# Mutating a minibinder against a Rieske protein

The target was a Rieske 2Fe-2S domain-containing protein from Sulfolobaceae.

Target sequence: MPLRVRKSDIKVGEKKVFKDGEKEILVIYLGGNKFIAVNNKCPHLGCKLDKTGVIIREELICQCHFTHFSLSTGEPRKGATKKQLIIYKVNDKGDEIEVET

Starting binder sequence: SNYDLYAGLTDEQQDKLMKELRKEAKKELGLGGDDLSDDAINAIIALAPYSVQQRIPAKVVAKLKARS

Modelled complex:
Amino acid sequence: MPLRVRKSDIKVGEKKVFKDGEKEILVIYLGGNKFIAVNNKCPHLGCKLDKTGVIIREELICQCHFTHFSLSTGEPRKGATKKQLIIYKVNDKGDEIEVET
Amino acid sequence: SNYDLYAGLTDEQQDKLMKELRKEAKKELGLGGDDLSDDAINAIIALAPYSVQQRIPAKVVAKLKARS
């Protein structure tokens, strides 16, 4: 089953981790009904982004090695890795979102 | 320097290392006398020049490696 998250469970500016089997999915609410879902493991060396990530403008910055990921594409703009952050498709279901993992 | 000490850590170990990172960041950025939340410190670090960002975890890793 795809991961479903109630929109009311995440406040504007928050990021929360949700389990989807063995995967951890970090869901970020940017406000204005904009939800972004990413893999919670930083693609560089696997730091958990719910703990190490900082959202500044449209970037997620992992503080373990300061990789700056685009939240729109997952592309690393600065940092020690060329590996892309996995971003999952989010479907709006009204009171919930559905994350396609 | 090698920053891979973060790899494979438990949640509790990562929390501890994040606290050490913020402590070192406060020293590096001259914030020791300020009453700042963890979130405020994280935001300040994230807006610092990339060269400063790179020094902070390098110093934490070097400190932890010296203990092993």

All structures and outcomes here were computed, not measured.

1. Predicted affinity for the Tyr50Ser variant went down. In the binder's third helix, the tyrosine had rested against target Phe66, Lys78 and Gly79 and hydrogen-bonded to the Gly79 backbone. The variant could not be placed reliably, but serine was presumably too small to cover that surface.

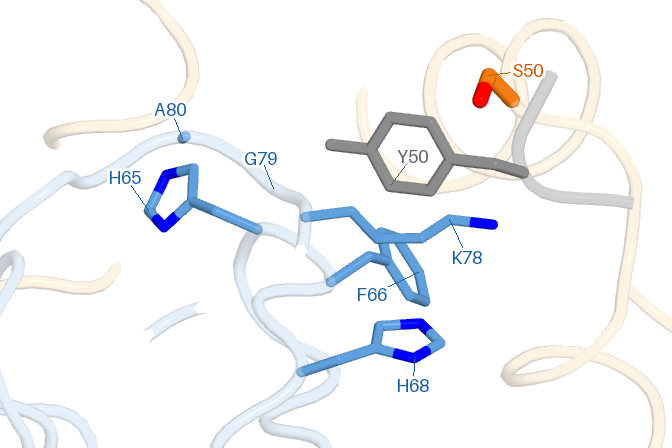
Tyr50Ser near target Phe66, Lys78 and Gly79, with the old side chain gray, the new one orange and target residues blue. Here and below, any dashes link polar atoms that lie close in one sampled model; only those that persist from model to model count as bonds in the text.

2. With Tyr6Ile in the binder, affinity was expected to hold steady. This loop residue kept target Cys64 and His65 but lost Cys47, which binder Gln14 picked up. A branched hydrophobic side chain apparently served about as well as the ring. The starting design was retained.

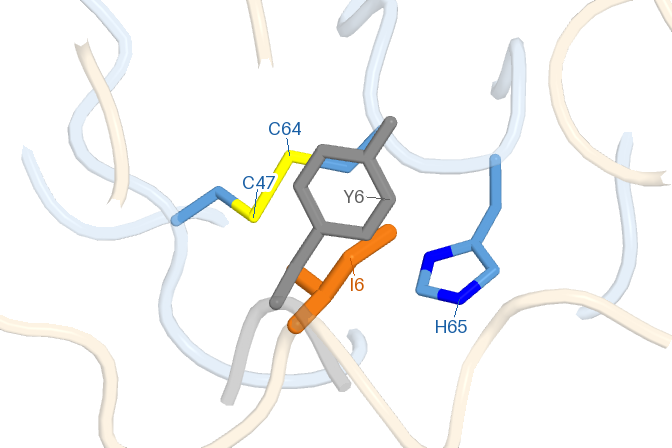
Tyr6Ile beside target Cys47, Cys64 and His65.

3. Asp11Ala/Tyr50Trp was modelled as looser than the best design so far, with no dependable bound structure. Alanine removed the first helix's salt bridge to target Lys48, while tryptophan put a larger ring where tyrosine had met target Phe66, Lys78 and Gly79. Either mutation could have been responsible.

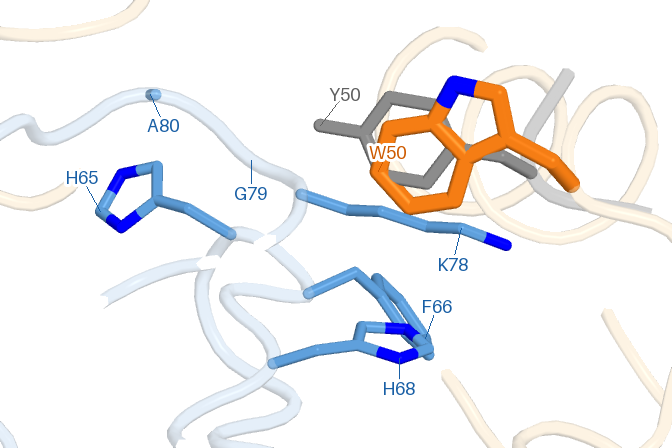
Tyr50Trp with target Phe66, Lys78 and Gly79.

4. Under Asp11Glu, interaction with the target was predicted to be disfavoured. The aspartate had paired with target Lys48 and leaned on Lys51. Glutamate kept the charge, so side-chain length probably mattered, although the variant's placement was too uncertain to show how.

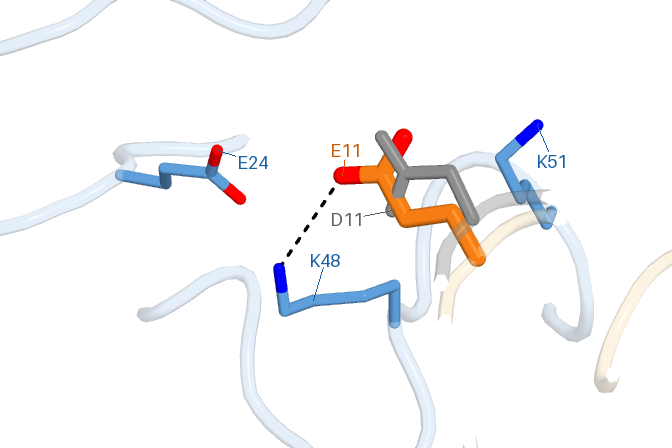
Asp11Glu with target Glu24, Lys48 and Lys51.

5. The Leu5Glu/Ala43His variant was predicted to bind more avidly than the best design so far, and both mutations were carried forward. Neither original residue had made a lasting target contact, nor did the new loop glutamate. In the second helix, however, His43 reached target Val54. Nearby, binder Asn42 exchanged packing against target Gln63 for a backbone hydrogen bond to it. The histidine's added surface was a plausible cause, but neither mutation was tested alone.

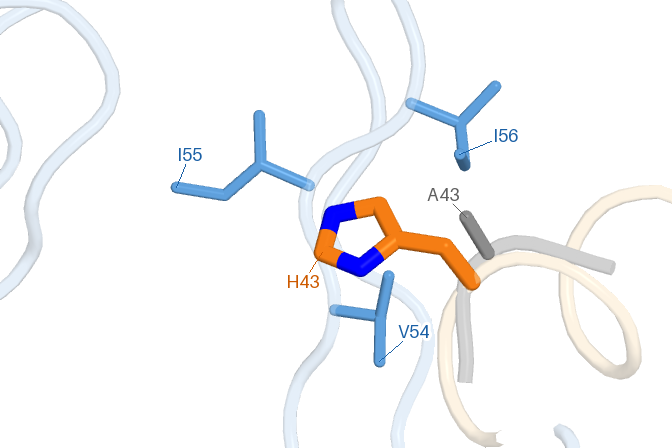
Ala43His beside target Val54, Ile55 and Ile56.

6. Computed affinity for the Asn2Val/Asp15Trp variant dropped, and no trustworthy complex emerged. The binder's loop residue Asn2 had no consistent partner, whereas Asp15, in the first helix, had formed a salt bridge with target Lys51. Losing that charge pair seemed the likelier cause, though the two mutations were not separated.

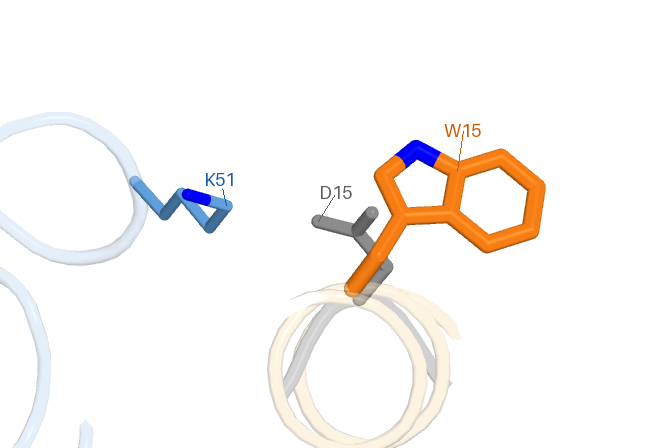
Asp15Trp with target Lys51.

7. When the binder carried Ile45Glu, its predicted affinity fell sharply. The isoleucine, in the second helix, had lain against target Phe66. No convincing binding arrangement was found, but burying a carboxylate against that nonpolar ring would probably cost hydration without supplying a compensating charge.

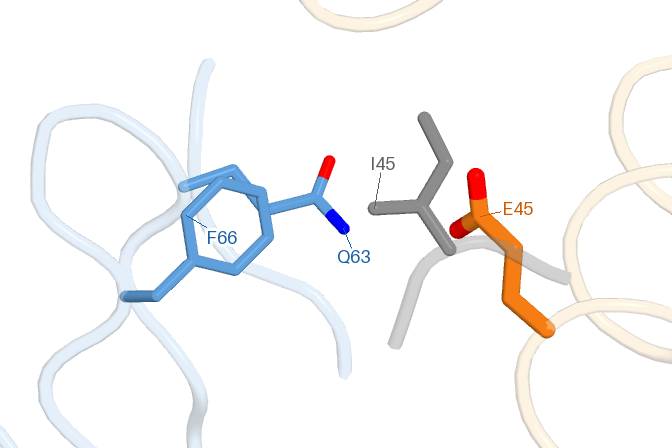
Ile45Glu, laid onto the earlier design's pose, near target Gln63 and Phe66.

8. Leu47Trp came out looser in the prediction than the best design so far. This second-helix leucine had made a hydrophobic contact with Ile56 on a target strand. The indole may have been too bulky there, though the modelled complex was too uncertain to confirm it.

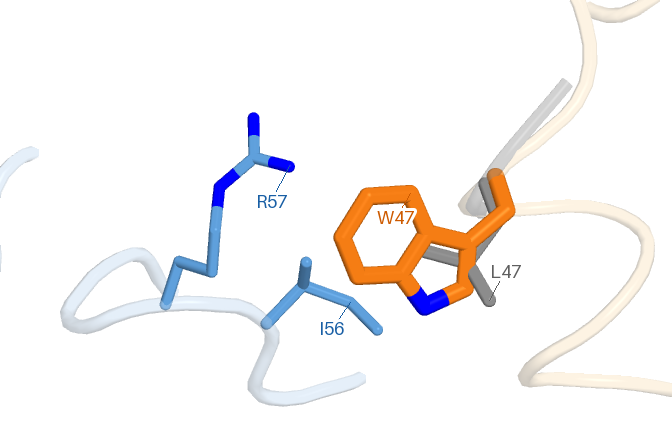
Leu47Trp with target Ile56 and Arg57.

9. With Gln14Tyr, the modelled interaction was strongly favoured, and the mutation was kept. The first-helix glutamine had touched target Cys47 and Lys48 and hydrogen-bonded to the Lys48 backbone. Tyrosine preserved that bond while lying against target Lys48, Lys51 and Thr52. Binder Tyr6 and Pro57 also gained contacts with target Cys47 and Cys64, respectively. Broader packing may have helped in this version of the binder.

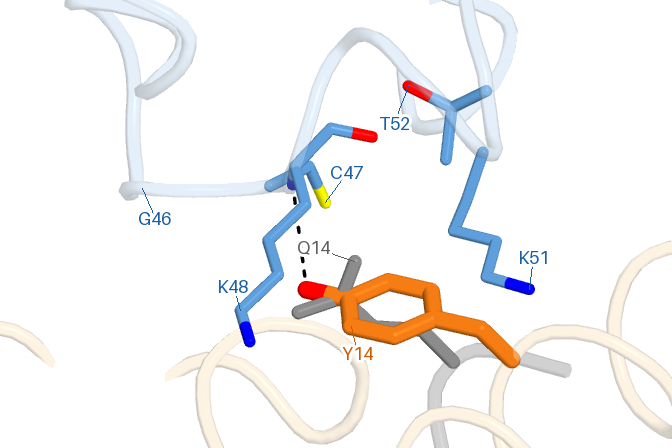
Gln14Tyr among target Cys47, Lys48, Lys51 and Thr52.

10. The Pro57Arg variant was expected to bind more tightly than the best design so far, and replaced it. In the third helix, proline had touched target Cys64 and Phe66; arginine lay along His65 and Phe66. Binder Gln54 gained a hydrogen bond to the target's His65 backbone, while binder Tyr50 lost its bond to Gly79. Closer engagement of the target's His65 loop apparently outweighed that loss.

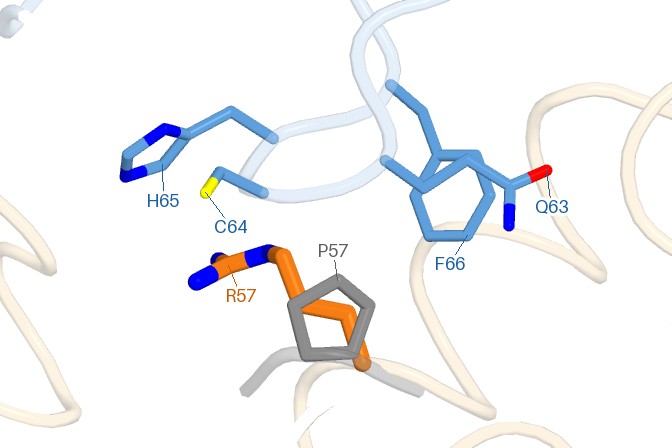
Pro57Arg beside target Cys64, His65 and Phe66.

11. Predicted affinity for Asp11Glu/Tyr50Ala went down steeply. Binder Glu11 lost the salt bridge to target Lys48 and sat near the like charge of target Asp50, suggesting why glutamate had fared poorly before. Binder Ala50 gave up the tyrosine's contacts with target Phe66, Lys78 and Gly79, and the hydrogen bond from binder Gln53 to target His68 disappeared too. Both mutations plausibly contributed.

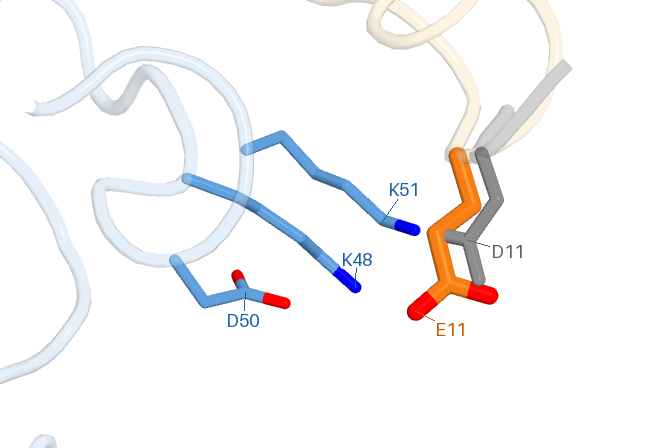
Asp11Glu with target Lys48, Asp50 and Lys51.

12. With Leu47Phe in the binder, computed affinity fell a long way. Phenylalanine still met target Ile56 and also reached Arg57, but binder Ala46 lost target Val54, and binder Gln53 and Gln54 lost their hydrogen bonds to target His68 and His65. Together with the tryptophan result, this suggested that an aromatic ring here disturbed the surrounding fit.

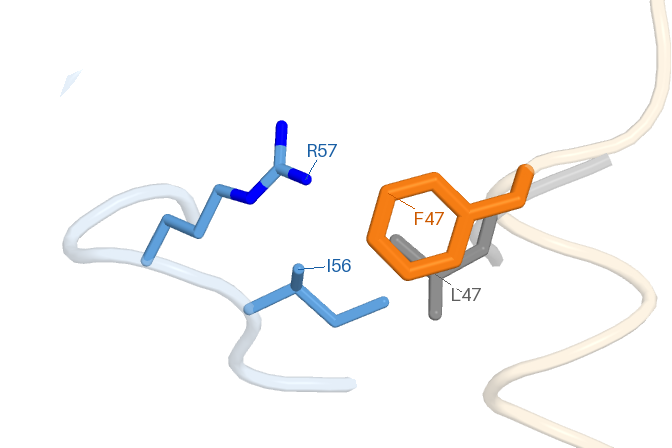
Leu47Phe with target Ile56 and Arg57.

13. Met18Ala was modelled as much looser than the best design so far. Methionine had stretched from the first helix to target Thr52 and Gln63, and alanine held neither. Binder Asp11 also lost its salt bridge, while binder Tyr14 traded target Cys47 and Lys48 for Cys64. The long side chain probably helped to seat this whole helix.

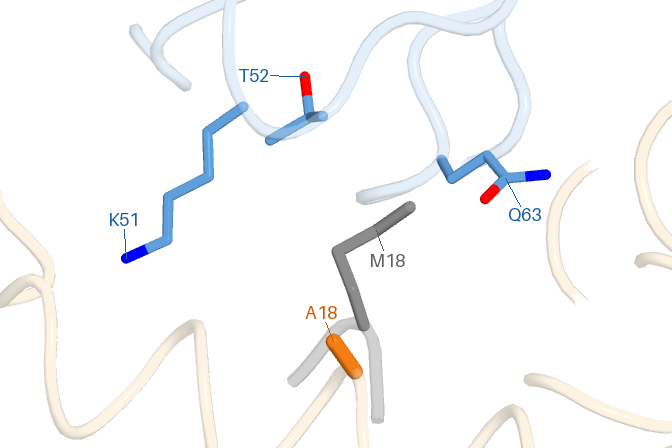
Met18Ala near target Lys51, Thr52 and Gln63.

14. Under Glu5Ser, binding was predicted to be less favourable. The loop glutamate had only grazed target Leu45 and His65, and serine found no regular partner. Such marginal contacts did not explain the result.

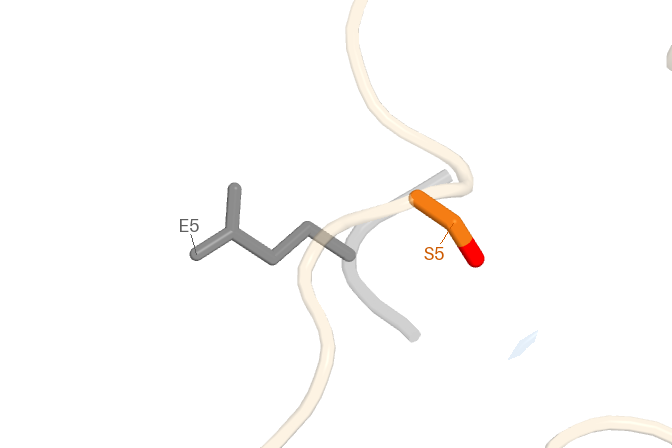
Glu5Ser, with no target residue close enough to be drawn.

15. The Gln53Ala/Arg57His variant was expected to bind far less avidly than the best design so far. Both third-helix positions still touched target Phe66, but alanine could not hydrogen-bond to target His68, and histidine left target His65 for Cys64, bonding to its backbone. Binder Leu21, Ala46 and Tyr50 also lost contacts, although Ala46 gained target Ile61. The new interactions seemed a poor exchange, but neither mutation could be singled out.

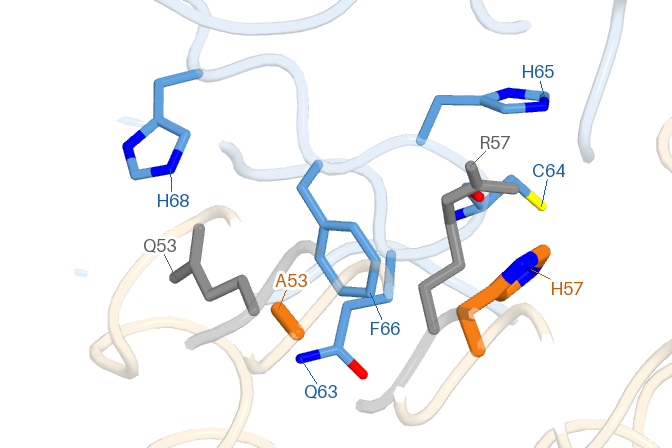
Gln53Ala/Arg57His with target Cys64, His65, Phe66 and His68.

16. Modelled affinity for Asp11Ser declined sharply. Serine hydrogen-bonded to target Lys51 but gave up the salt bridge to Lys48, with no contacts changing elsewhere. Since glutamate had also done worse, the position appeared to need both aspartate's negative charge and its short reach.

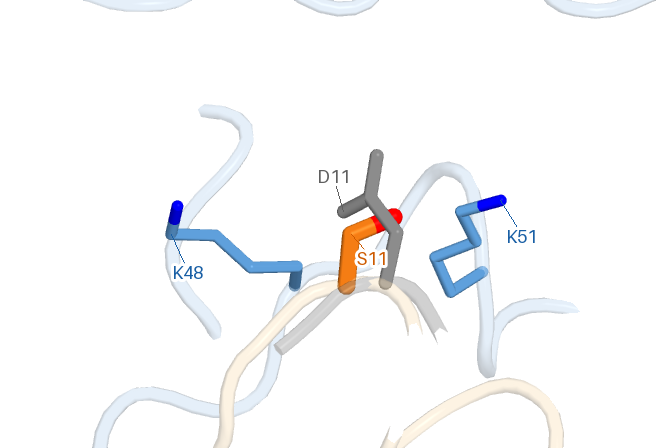
Asp11Ser with target Lys48 and Lys51.

17. When the binder carried Tyr50Trp as its only new mutation, predicted affinity fell heavily. Tryptophan kept target Phe66 and Gly79 but lost Lys78. Binder Leu21, Ala46 and Gln53 also parted from target Gln63, Ile56 and His68, respectively. Aromatic character was apparently not enough, and with serine also unfavourable, tyrosine's particular size and shape seemed to matter.

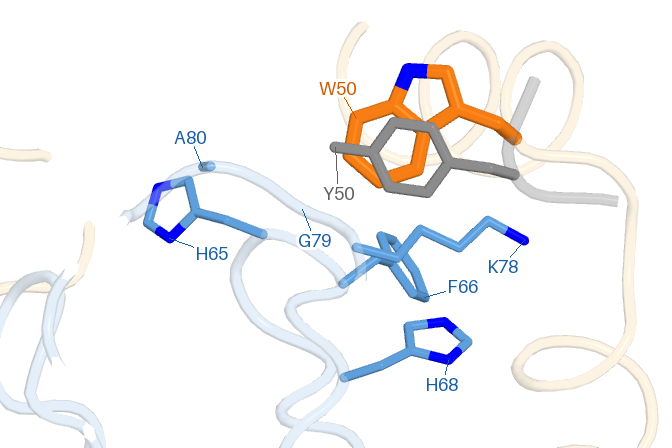
Tyr50Trp near target Phe66, His68, Lys78 and Gly79.

18. With Tyr14Gln/Lys16Ala, the computed interaction was favoured, and both first-helix mutations were kept. The tyrosine had by then been touching target Cys47, Lys48, Lys51 and Thr52; the restored glutamine touched Cys47 and hydrogen-bonded to the Lys48 backbone. Binder Leu17 gained target Cys64, while binder Tyr6 lost Cys47. Position 16 made no persistent contact before or after, though alanine may have steadied the helix. The contacts did not settle why undoing an earlier gain was tolerated, or which mutation helped.

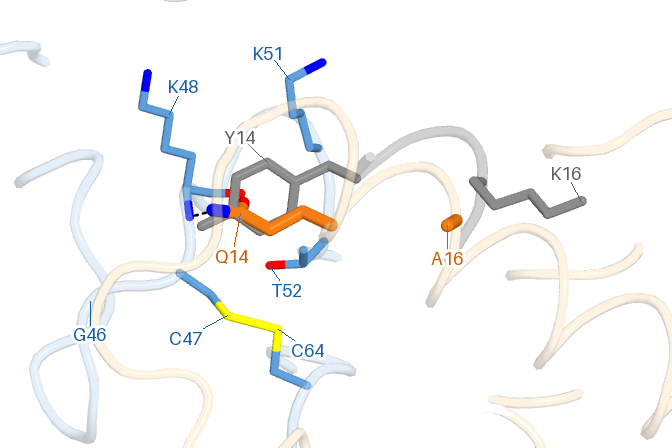
Tyr14Gln/Lys16Ala with target Cys47, Lys48, Lys51, Thr52 and Cys64.

The best design overall came from trial 18. It carried Leu5Glu/Lys16Ala/Ala43His/Pro57Arg and was predicted to bind far better than the starting design, with a confidently modelled interface.

Final binder sequence: SNYDEYAGLTDEQQDALMKELRKEAKKELGLGGDDLSDDAINHIIALAPYSVQQRIRAKVVAKLKARS

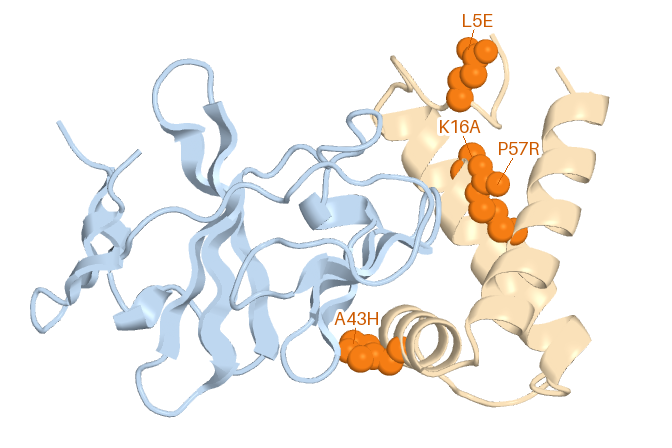
The final complex, with the target pale blue, the binder pale orange and side chains that differ from the start as orange spheres.

The predictions favoured a binder that surrounded target Phe66 with closely fitted side chains: Leu21, Ile45, Tyr50, Gln53 and Arg57. Position 45 appeared to need a hydrophobic residue and position 50 a tyrosine, while Gln53, Gln54 and Arg57 added hydrogen bonds along the target's Cys64 to His68 stretch. Against target Val54 and Ile56, the preferred binder offered His43, Ala46 and an aliphatic Leu47.

On the first helix, the predictions favoured Asp11 and Asp15 opposite target Lys48 and Lys51, and a long Met18 reaching target Thr52 and Gln63. Binder position 14 accommodated glutamine or tyrosine, depending perhaps on its surroundings, and glutamate outperformed serine at position 5 for no visible reason.

The changes to avoid, by these predictions, were a negative charge at binder position 45, aromatic rings at 47, smaller or larger replacements for Tyr50, truncation of Met18, and lengthening or neutralising Asp11.